The target is a type II toxin-antitoxin system PemK/MazF family toxin, with the sequence: MYEAGSIVLIPFPFSDLSSSKRRPVLMLTTADARNDFIAMPLTSKPQPSPSLALTAGPLPEGGHLPLASWIKTDTAFSLSTTQVIKTLGRISEENRIYCVQQFCRYLRQGR

The starting antibody Fv, numbered sequentially along each chain, is: VH: QVQLQESGPGLVKPSETLSLTCSISGVSVSGDIWSWIRQSPGKGLEWIGYIENGGRTNYNPSLKSRLTISVDTSKNQFSLKITSVTAADTAVYYCASDLPEDYSLLLYWGQGTPVTVSS VL: EIVLTQSPATLSVSPGGRASLSCRASQSIDDELSWYQQKPGQAPRLVIYGASQRYTDISPRFSGSRSGTDFNLTISRMQSGDFAVYFCQQGKNGLFTFGQGTKLEIK

Predicted structure:
């Protein structure tokens, strides 16, 4: 089940090709007709703005986040649902919209 | 809630094979990285190895020739075998999860199971 | 192999006191150092990760720091539950190593 706002695990680090780790990502959209969705990466390393901090533990729309994490709201990319290993949980719609707004603000600045 | 529980014989004869199983609940064994760690009496902790989703293993080089770590997805378990054991293999054995994050750490641990190698 | 050297081996501290534990890495591991607490008969429990990040529900009395390859765990206002063995751990490059431990005892 791949709904917008889901946090899912994928089998590839985004900034380095060390291939033995999995990375959590936030689904900004549900899958399209080609099974593609837009995602933002999560990290357990504290991030400056623009980012959204998530506490460890139960997620608002179900599931569990094992470590405190930050959604990097300056980064978005396309993925296929065939890359999803599992779903960790789902954030609130309010927070998903916040992430979208932060990304749009970032893009409008052109930096 | 993730829980891990080790099981297996507490006594193993020298030269035989130590065999342990870790039962996992609250999460699927698929999609995470699972480690075995041991702790000798009065000594620190020693990492044995891990298994990833897809079955790739990474073993402590000092033990590699004697190790097998495997997954049974139907039982939601992973296992450890150490062949040709000696008294040096006497330890408390832990299974633990290696989360898919930047820090390569061991978040969830089993309670540990003591194994004695003795004739 | 990345060796983690902990010191001291044993540290005696009065209740309410302050403890400082050291872990030195033999080569750079950036901030990828975790601290675990182990009480007798129990598995280790994560306290600090990323050199300085407290795990969930860990008291702010626990503080981690890094200077190059030198890492410290500081425990303020020592309570009875803090007297335990502490291990540092790293897993850079997929090979996990632990320090030999520091036993924190009541003075």
């Amino acid at each position: 089940m791949y709904e917008a706002g889901s946090i899912v695990l994928i089998p590839f680090p985004f900034s380095d090709l060390s291939s033995s780790k999995r990375r959590p990502v936030l689904m900004l959209t549900t899958a399209d007709a080609r099974n593609d969705f837009i995602a933002m990466p999560l990290t357990s390393k504290p991030q400056p703005s623009p980012s959204l901090a998530l506490t460890a533990g139960p997620l608002p729309e179900g599931g569990h986040l094992p470590l405190a994490s930050w959604i990097k709201t300056d980064t978005a990319f396309s993925l296929s649902t065939t890359q999803v290993i599992k779903t960790l949980g789902r954030i609130s719609e309010e927070n998903r919209i916040y992430c979208v707004q932060q990304f749009c603000r970032y893009l409008r600045q052109g930096r | 809630q993730v829980q891990l529980q080790e099981s297996g014989p507490g006594l193993v004869k020298p030269s035989e094979t130590l065999s342990l199983t870790c039962s996992i609940s609250g999460v699927s064994v698929s999609g995470d990285i699972w480690s075995w760690i041991r702790q000798s009496p009065g000594k620190g902790l020693e990492w044995i190895g891990y298994i990833e989703n897809g079955g790739r293993t990474n073993y402590n080089p000092s033990l590699k020739s004697r190790l097998t770590i495997s997954v049974d997805t139907s039982k939601n378990q992973f296992s450890l075998k150490i062949t040709s054991v000696t008294a040096a293999d006497t330890a408390v054995y832990y299974c633990a999860s290696d989360l898919p994050e930047d820090y390569s750490l061991l978040l969830y641990w089993g309670q540990g199971t003591p194994v004695t190698v003795s004739s | 192999e990345i060796v983690l050297t902990q010191s001291p081996a044993t540290l005696s501290v009065s209740p309410g006191g302050r403890a400082s534990l050291s872990c030195r890495a033999s080569q750079s591991i950036d901030d990828e150092l975790s601290w675990y607490q182990q009480k007798p008969g129990q598995a280790p429990r994560l306290v600090i990760y990323g050199a300085s990040q407290r795990y969930t529900d860990i008291s702010p009395r626990f503080s981690g720091s890094r200077s190059g390859t030198d890492f410290n765990l500081t425990i303020s206002r020592m309570q009875s539950g803090d007297f335990a063995v502490y291990f540092c751990q790293q897993g850079k490059n997929g090979l996990f190593t632990f320090g030999q431990g520091t036993k924190l005892e009541i003075k």

All structures and binding effects described here come from computation rather than experiment.

The first variant combines VH Asn53Asp with VL Gly94Asp, and its predicted binding is stronger than that of the starting design. In CDR-L3, Gly94 has no lasting contact with the target, whereas the aspartate rests against target Ser19 and forms a hydrogen bond to the backbone of Ser20. A carboxylate is a natural partner for such a serine-rich loop. VH position 53, in CDR-H2, only grazes target Arg22 and Ile85 with either side chain. Elsewhere, the CDR-H3 backbone gains hydrogen bonds to target Lys21 and Arg22. The visible gains are clearer at VL position 94, but the contributions cannot be separated. Both substitutions are carried forward into the reference, the best design so far, on which each new variant is built and against which it is judged.

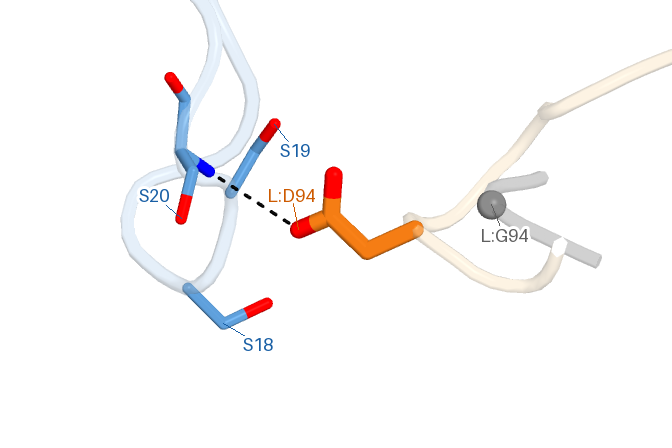
VL Gly94Asp is shown with the old residue in gray, the new one in orange, and target Ser18, Ser19 and Ser20 in blue. Each close-up shows one of several predicted models, with close polar atoms joined by dashes; the text counts only contacts that most of the models share.

VL Gln53Phe, in CDR-L2, weakens predicted binding. The glutamine lies against target Pro46 and forms a hydrogen bond to the backbone of Ser44. Phenylalanine keeps the proline contact but has no polar group with which to make that bond, and the VH Glu101 backbone also loses its bond to target Lys21. The added hydrophobic surface apparently does not repay these losses, and glutamine is retained.

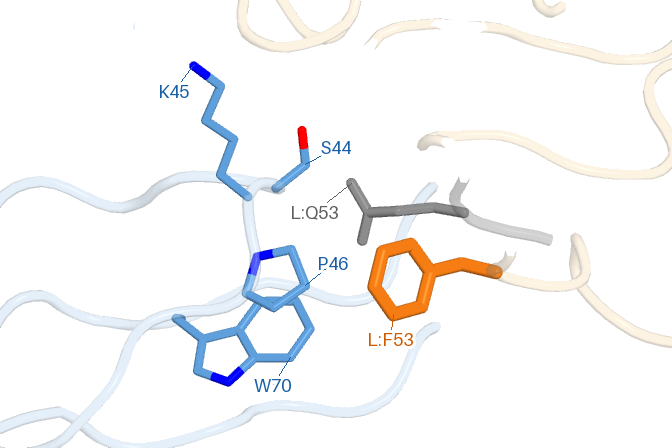
VL Gln53Phe is shown beside target Ser44, Lys45, Pro46 and Trp70.

With VH Gly31Asn, in CDR-H1, predicted binding is weaker. The glycine backbone forms a hydrogen bond to target Arg22, which the asparagine exchanges for contact with Lys86. The neighbouring VH Asp32 stops packing against that lysine, suggesting that the new side chain disturbs an existing arrangement. A new salt bridge between VH Asp53 and target Arg22 is not enough to compensate.

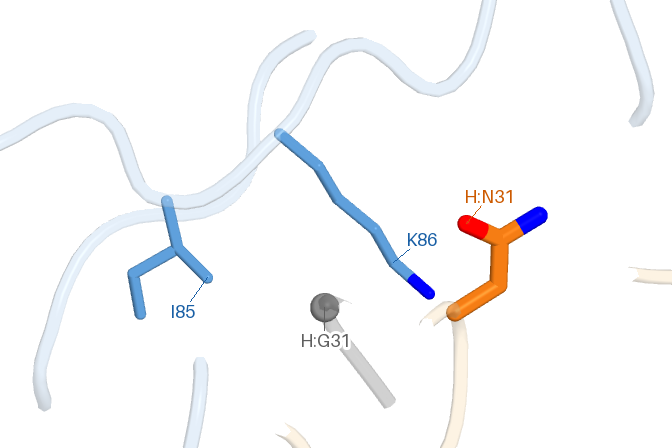
VH Gly31Asn is drawn with target Ile85 and Lys86.

At the same position, VH Gly31Leu makes predicted binding much weaker. The backbone bond to target Arg22 and the packing of VH Asp32 are again lost, and the same salt bridge appears, but leucine itself hardly reaches target Lys86. A bulky nonpolar group probably suits this charged neighbourhood less well than an amide does, although the contacts explain the size of the loss only in part. Glycine stays.

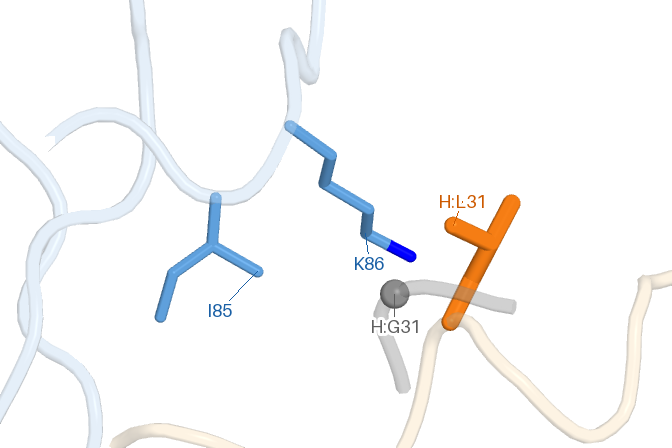
VH Gly31Leu appears next to target Ile85 and Lys86.

VH Glu101Trp, in CDR-H3, gives stronger predicted binding. The glutamate packs only against target Pro24, whereas tryptophan also reaches Leu9, Leu65, Pro66, Leu67 and Leu88 while preserving the backbone hydrogen bond to Lys21. These leucines and prolines form a hydrophobic patch that offers little to a carboxylate, and covering it with a broad indole ring is the likely source of the gain. The variant becomes the reference.

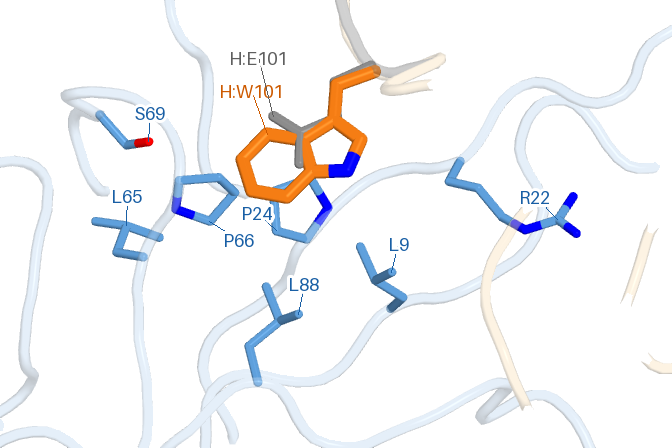
VH Glu101Trp is shown among target residues including Leu9, Pro24, Leu65, Pro66 and Leu88.

Predicted binding becomes weaker with VH Leu99Ala, in the same loop. Leucine sits against target Pro66 and Leu67, and alanine makes no persistent contact at all. Although VH Pro100 now touches target Arg22, the shorter side chain presumably leaves too much of the hydrophobic patch uncovered.

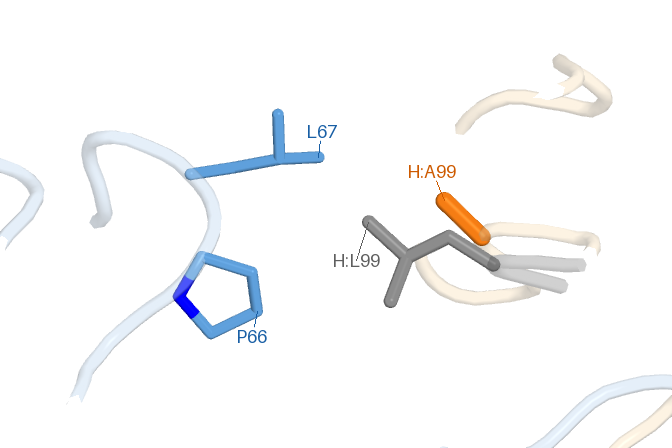
VH Leu99Ala is shown opposite target Pro66 and Leu67.

The adjacent substitution, VH Pro100Leu, strengthens predicted binding. Both residues form a main-chain hydrogen bond with the backbone of target Arg22, but proline leans on Lys21 and leucine on Ser20. That serine also gains a hydrogen bond from VH Glu52 and loses one from VL Asp94. A longer, more flexible side chain may fit this target loop better while leaving the backbone pairing intact. Leu100 joins the reference.

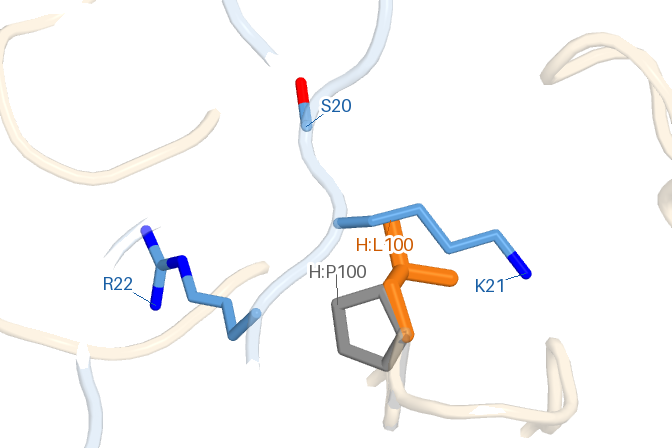
VH Pro100Leu is drawn alongside target Ser20, Lys21 and Arg22.

VH Gly31Pro/Leu100Met leaves predicted binding essentially unchanged. Methionine keeps the contact with target Ser20 and the backbone bond to Arg22, and it also touches Lys21. Gly31 only skirts target Ile85 and Lys86 in this reference, whereas the proline backbone forms a hydrogen bond to Lys86. The salt bridges rearrange, with VH Asp32 moving from target Lys86 to Arg22 and VH Asp53 taking up Lys86. This looks like an exchange of comparable interactions, although opposing effects of the two substitutions could also cancel. Neither is adopted.

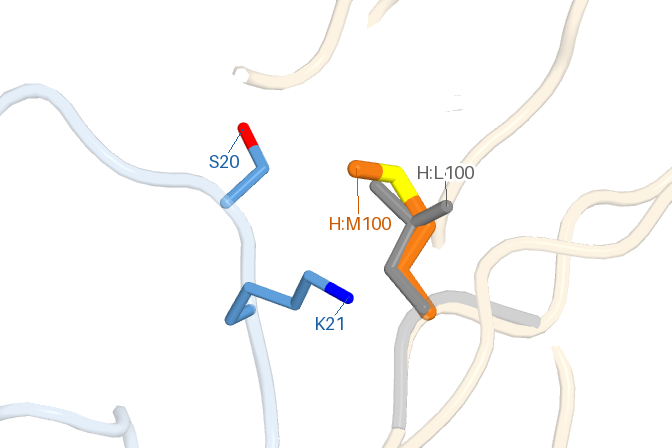
VH Leu100Met is shown with target Ser20 and Lys21.

With VL Tyr55Gln, in CDR-L2, predicted binding is about the same as for the reference. The tyrosine ring lies against target Leu67, while glutamine instead forms a hydrogen bond to the backbone of Pro66. A polar interaction seems able to stand in for a nonpolar one here, but it brings no clear advantage and tyrosine is kept.

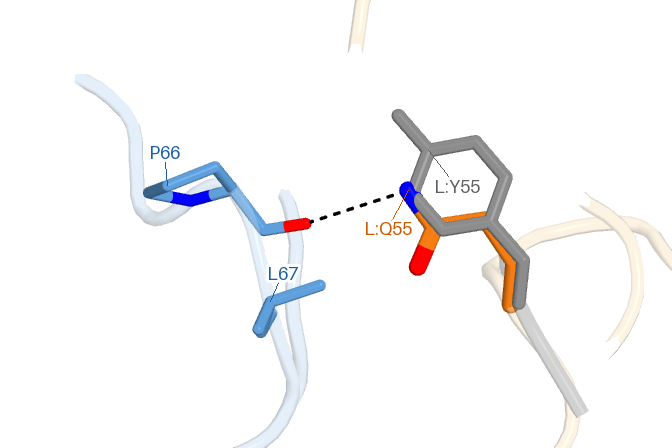
VL Tyr55Gln appears beside target Pro66 and Leu67.

VH Trp101Leu results in weaker predicted binding. In the current reference, tryptophan spans target Leu9, Arg22, Pro24, Pro66 and Leu88. Leucine retains only the Arg22 contact and the backbone bond to Lys21, and new interactions elsewhere, including a salt bridge from VL Glu32 to target Lys21, do not make up the difference. Hydrophobicity alone thus appears insufficient without the reach of the indole.

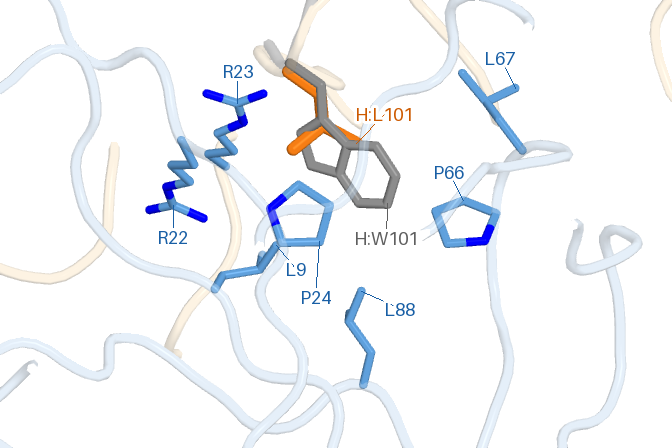
VH Trp101Leu is shown among target residues including Leu9, Arg22, Pro24, Pro66 and Leu88.

For the CDR-H3 pair VH Leu99Phe/Tyr103Asn, predicted binding is weaker. Phenylalanine meets target Pro66 and Leu67 as leucine does, but asparagine only brushes Ser44 and Lys45, against which the tyrosine rests. VH Leu105 also loses contact with target Leu67. Removal of the tyrosine ring is a plausible cause, since aromatic faces lie well along the aliphatic part of a lysine, but crowding by Phe99 cannot be excluded.

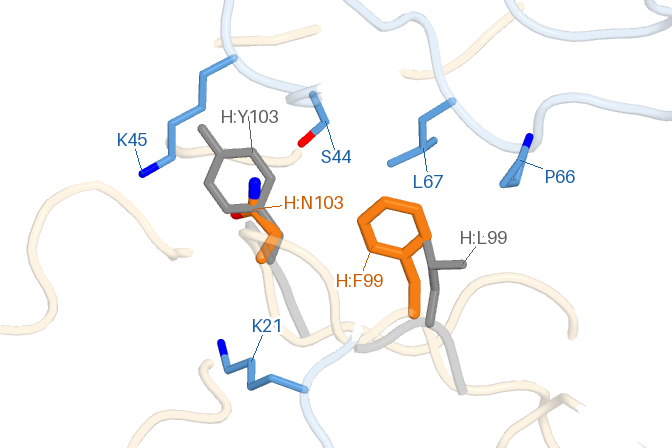
VH Leu99Phe/Tyr103Asn is drawn with target Lys21, Ser44, Lys45, Pro66 and Leu67.

VH Leu99Met/Leu105Val, also within CDR-H3, weakens predicted binding. Methionine preserves the contacts with target Pro66 and Leu67, whereas the shorter valine no longer reaches Leu67. The hydrogen bond from VL Gln53 to the backbone of target Ser44 disappears as well. The pattern suggests that side-chain length matters at VH position 105, though neither substitution is tested alone.

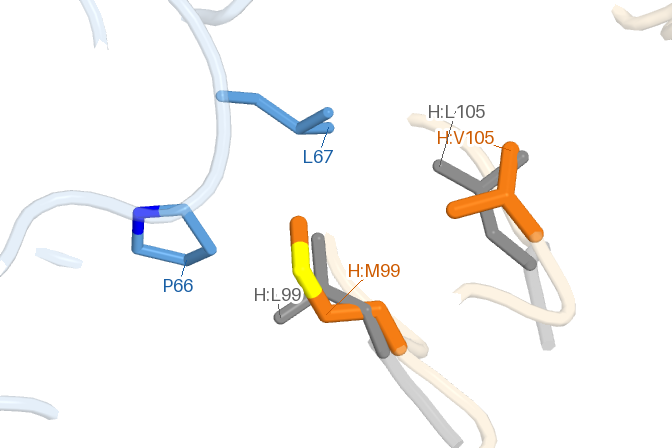
VH Leu99Met/Leu105Val is shown near target Pro66 and Leu67.

Combining VH Gly31Gln with VL Asp31Asn gives weaker predicted binding. The glutamine, like the glycine, makes only glancing contact with target Lys86. In CDR-L1, the aspartate forms a salt bridge with target Lys45, which the neutral asparagine scarcely touches. Loss of this charge pair is a reasonable explanation, but the earlier single substitutions at VH position 31 suggest that the glutamine may share responsibility.

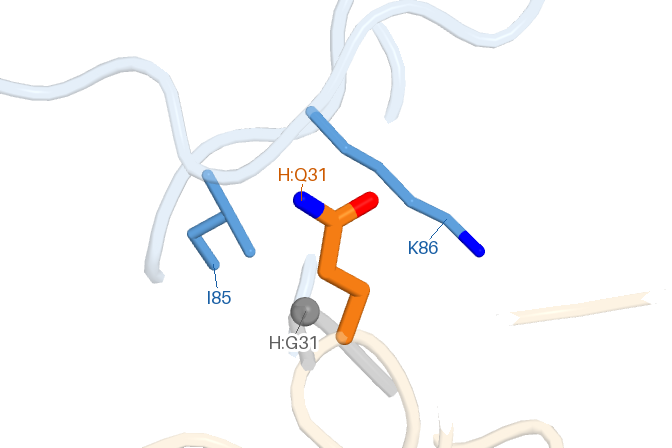
VH Gly31Gln is shown with target Ile85 and Lys86.

VH Asp53Asn/Leu100Pro restores two starting residues, and predicted binding is much weaker. Proline keeps the backbone bond with target Arg22 but gives up the Ser20 contact, while asparagine settles against Ile85. Further along CDR-H3, Trp101 loses contact with target Arg22 and Leu105 with target Leu67, so the seating of the loop may have changed. The result agrees with the earlier preference for leucine over proline, but the share due to removing the charge at VH position 53 remains uncertain.

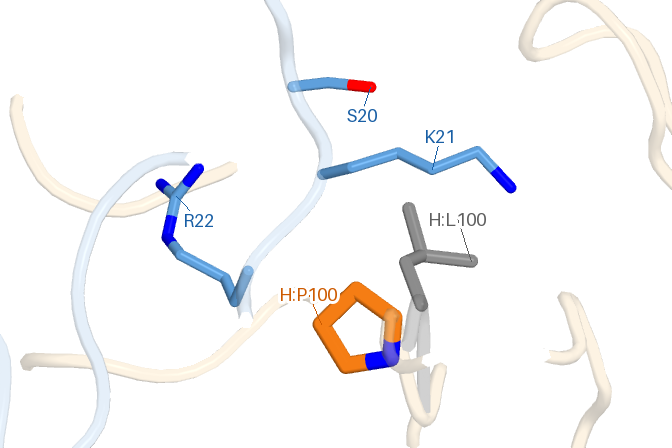
VH Leu100Pro appears alongside target Ser20, Lys21 and Arg22.

The single substitution VH Leu100Ala makes predicted binding weaker. Alanine maintains the backbone bond with target Arg22 but loses the contact with Ser20, and an added contact between VH Trp101 and target Leu67 does not offset this. The advantage of leucine therefore seems to involve its side chain, and not merely release from the constraints of a proline ring.

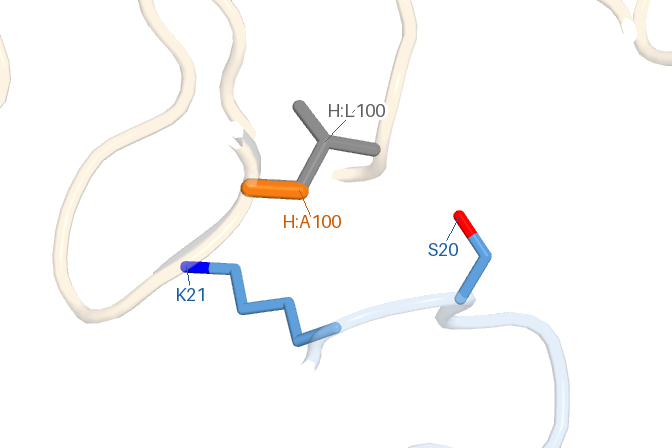
VH Leu100Ala is drawn next to target Ser20 and Lys21.

Predicted binding is far weaker for VH Leu100Val/Tyr103Lys. Valine touches target Lys21 instead of Ser20 and lacks the backbone bond to Arg22, while lysine makes little contact with Ser44 and Lys45. The disruption extends to VH Tyr50, which no longer packs against target Ser20, and to VH Glu52, which loses its salt bridge with target Arg22. The β-branched valine may distort the loop, and the new lysine may be repelled by target Lys45, but these effects cannot be told apart.

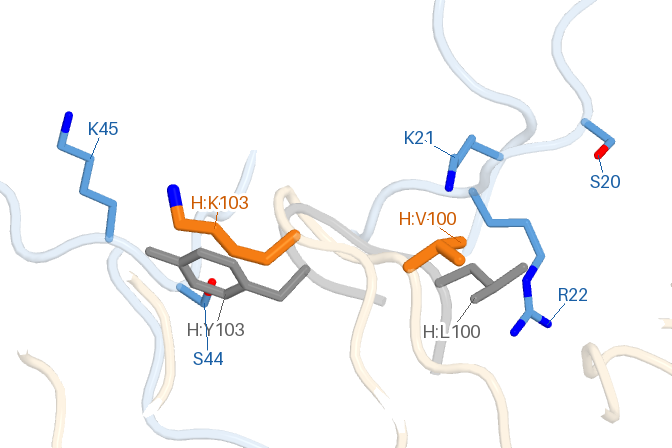
VH Leu100Val/Tyr103Lys is shown with target Ser20, Lys21, Arg22, Ser44 and Lys45.

VH Trp101Gly greatly weakens predicted binding. The contacts of the indole and the backbone bond to target Lys21 vanish, leaving only a marginal approach to Arg22. Its neighbours are affected too, as VH Leu99 loses target Leu67 and VH Leu100 loses both target Ser20 and the backbone bond with Arg22. Tryptophan probably helps hold CDR-H3 in place, whereas a flexible glycine lets the loop slip.

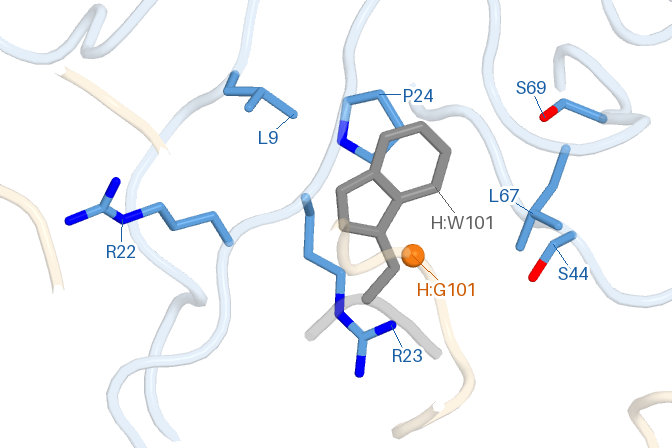
VH Trp101Gly is shown among target residues including Leu9, Arg22, Pro24 and Leu67.

The best design overall carries VH Asn53Asp/Pro100Leu/Glu101Trp and VL Gly94Asp. Its predicted binding is much stronger than that of the starting design, and its interface is modelled with confidence. Its sequence is: VH: QVQLQESGPGLVKPSETLSLTCSISGVSVSGDIWSWIRQSPGKGLEWIGYIEDGGRTNYNPSLKSRLTISVDTSKNQFSLKITSVTAADTAVYYCASDLLWDYSLLLYWGQGTPVTVSS VL: EIVLTQSPATLSVSPGGRASLSCRASQSIDDELSWYQQKPGQAPRLVIYGASQRYTDISPRFSGSRSGTDFNLTISRMQSGDFAVYFCQQGKNDLFTFGQGTKLEIK

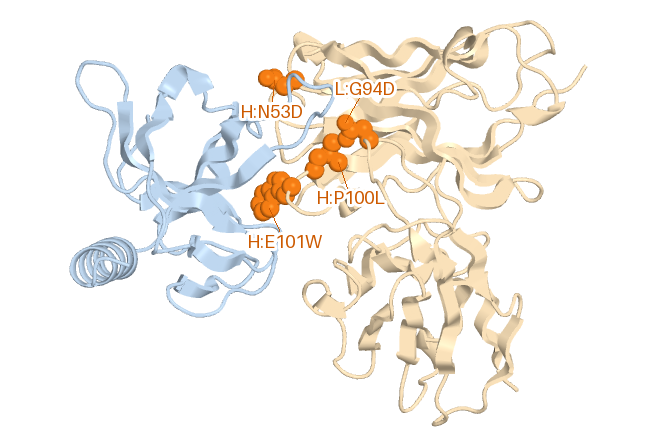
The whole final complex is shown with the target in pale blue, the binder in pale orange, and the side chains that differ from the start as orange spheres.

For this target, the predictions favor a binder whose CDR-H3 covers the hydrophobic patch formed by target Leu9, Pro24, Pro66, Leu67 and Leu88 while its backbone forms hydrogen bonds to Lys21 and Arg22. The clearest preferences are for a large aromatic residue, tryptophan, at VH position 101, a nonpolar side chain with the reach of leucine at VH position 99, and leucine, or possibly methionine, at VH position 100. Paired substitutions give less direct support for keeping VH Tyr103 against target Ser44 and Lys45, and VH Leu105 against target Leu67.

Around this core, the predictions favor polar and acidic partners for the serines and basic residues of the target. These include the hydrogen-bonding VL Gln53 and, less certainly, the aspartates at VL positions 31 and 94 and VH position 53, while VL position 55 accepts either tyrosine or glutamine. They argue against shrinking the hydrophobic CDR-H3 side chains, returning proline to VH position 100, combining valine there with lysine at VH position 103, replacing VL Gln53 with phenylalanine, or placing asparagine or, especially, leucine at VH position 31.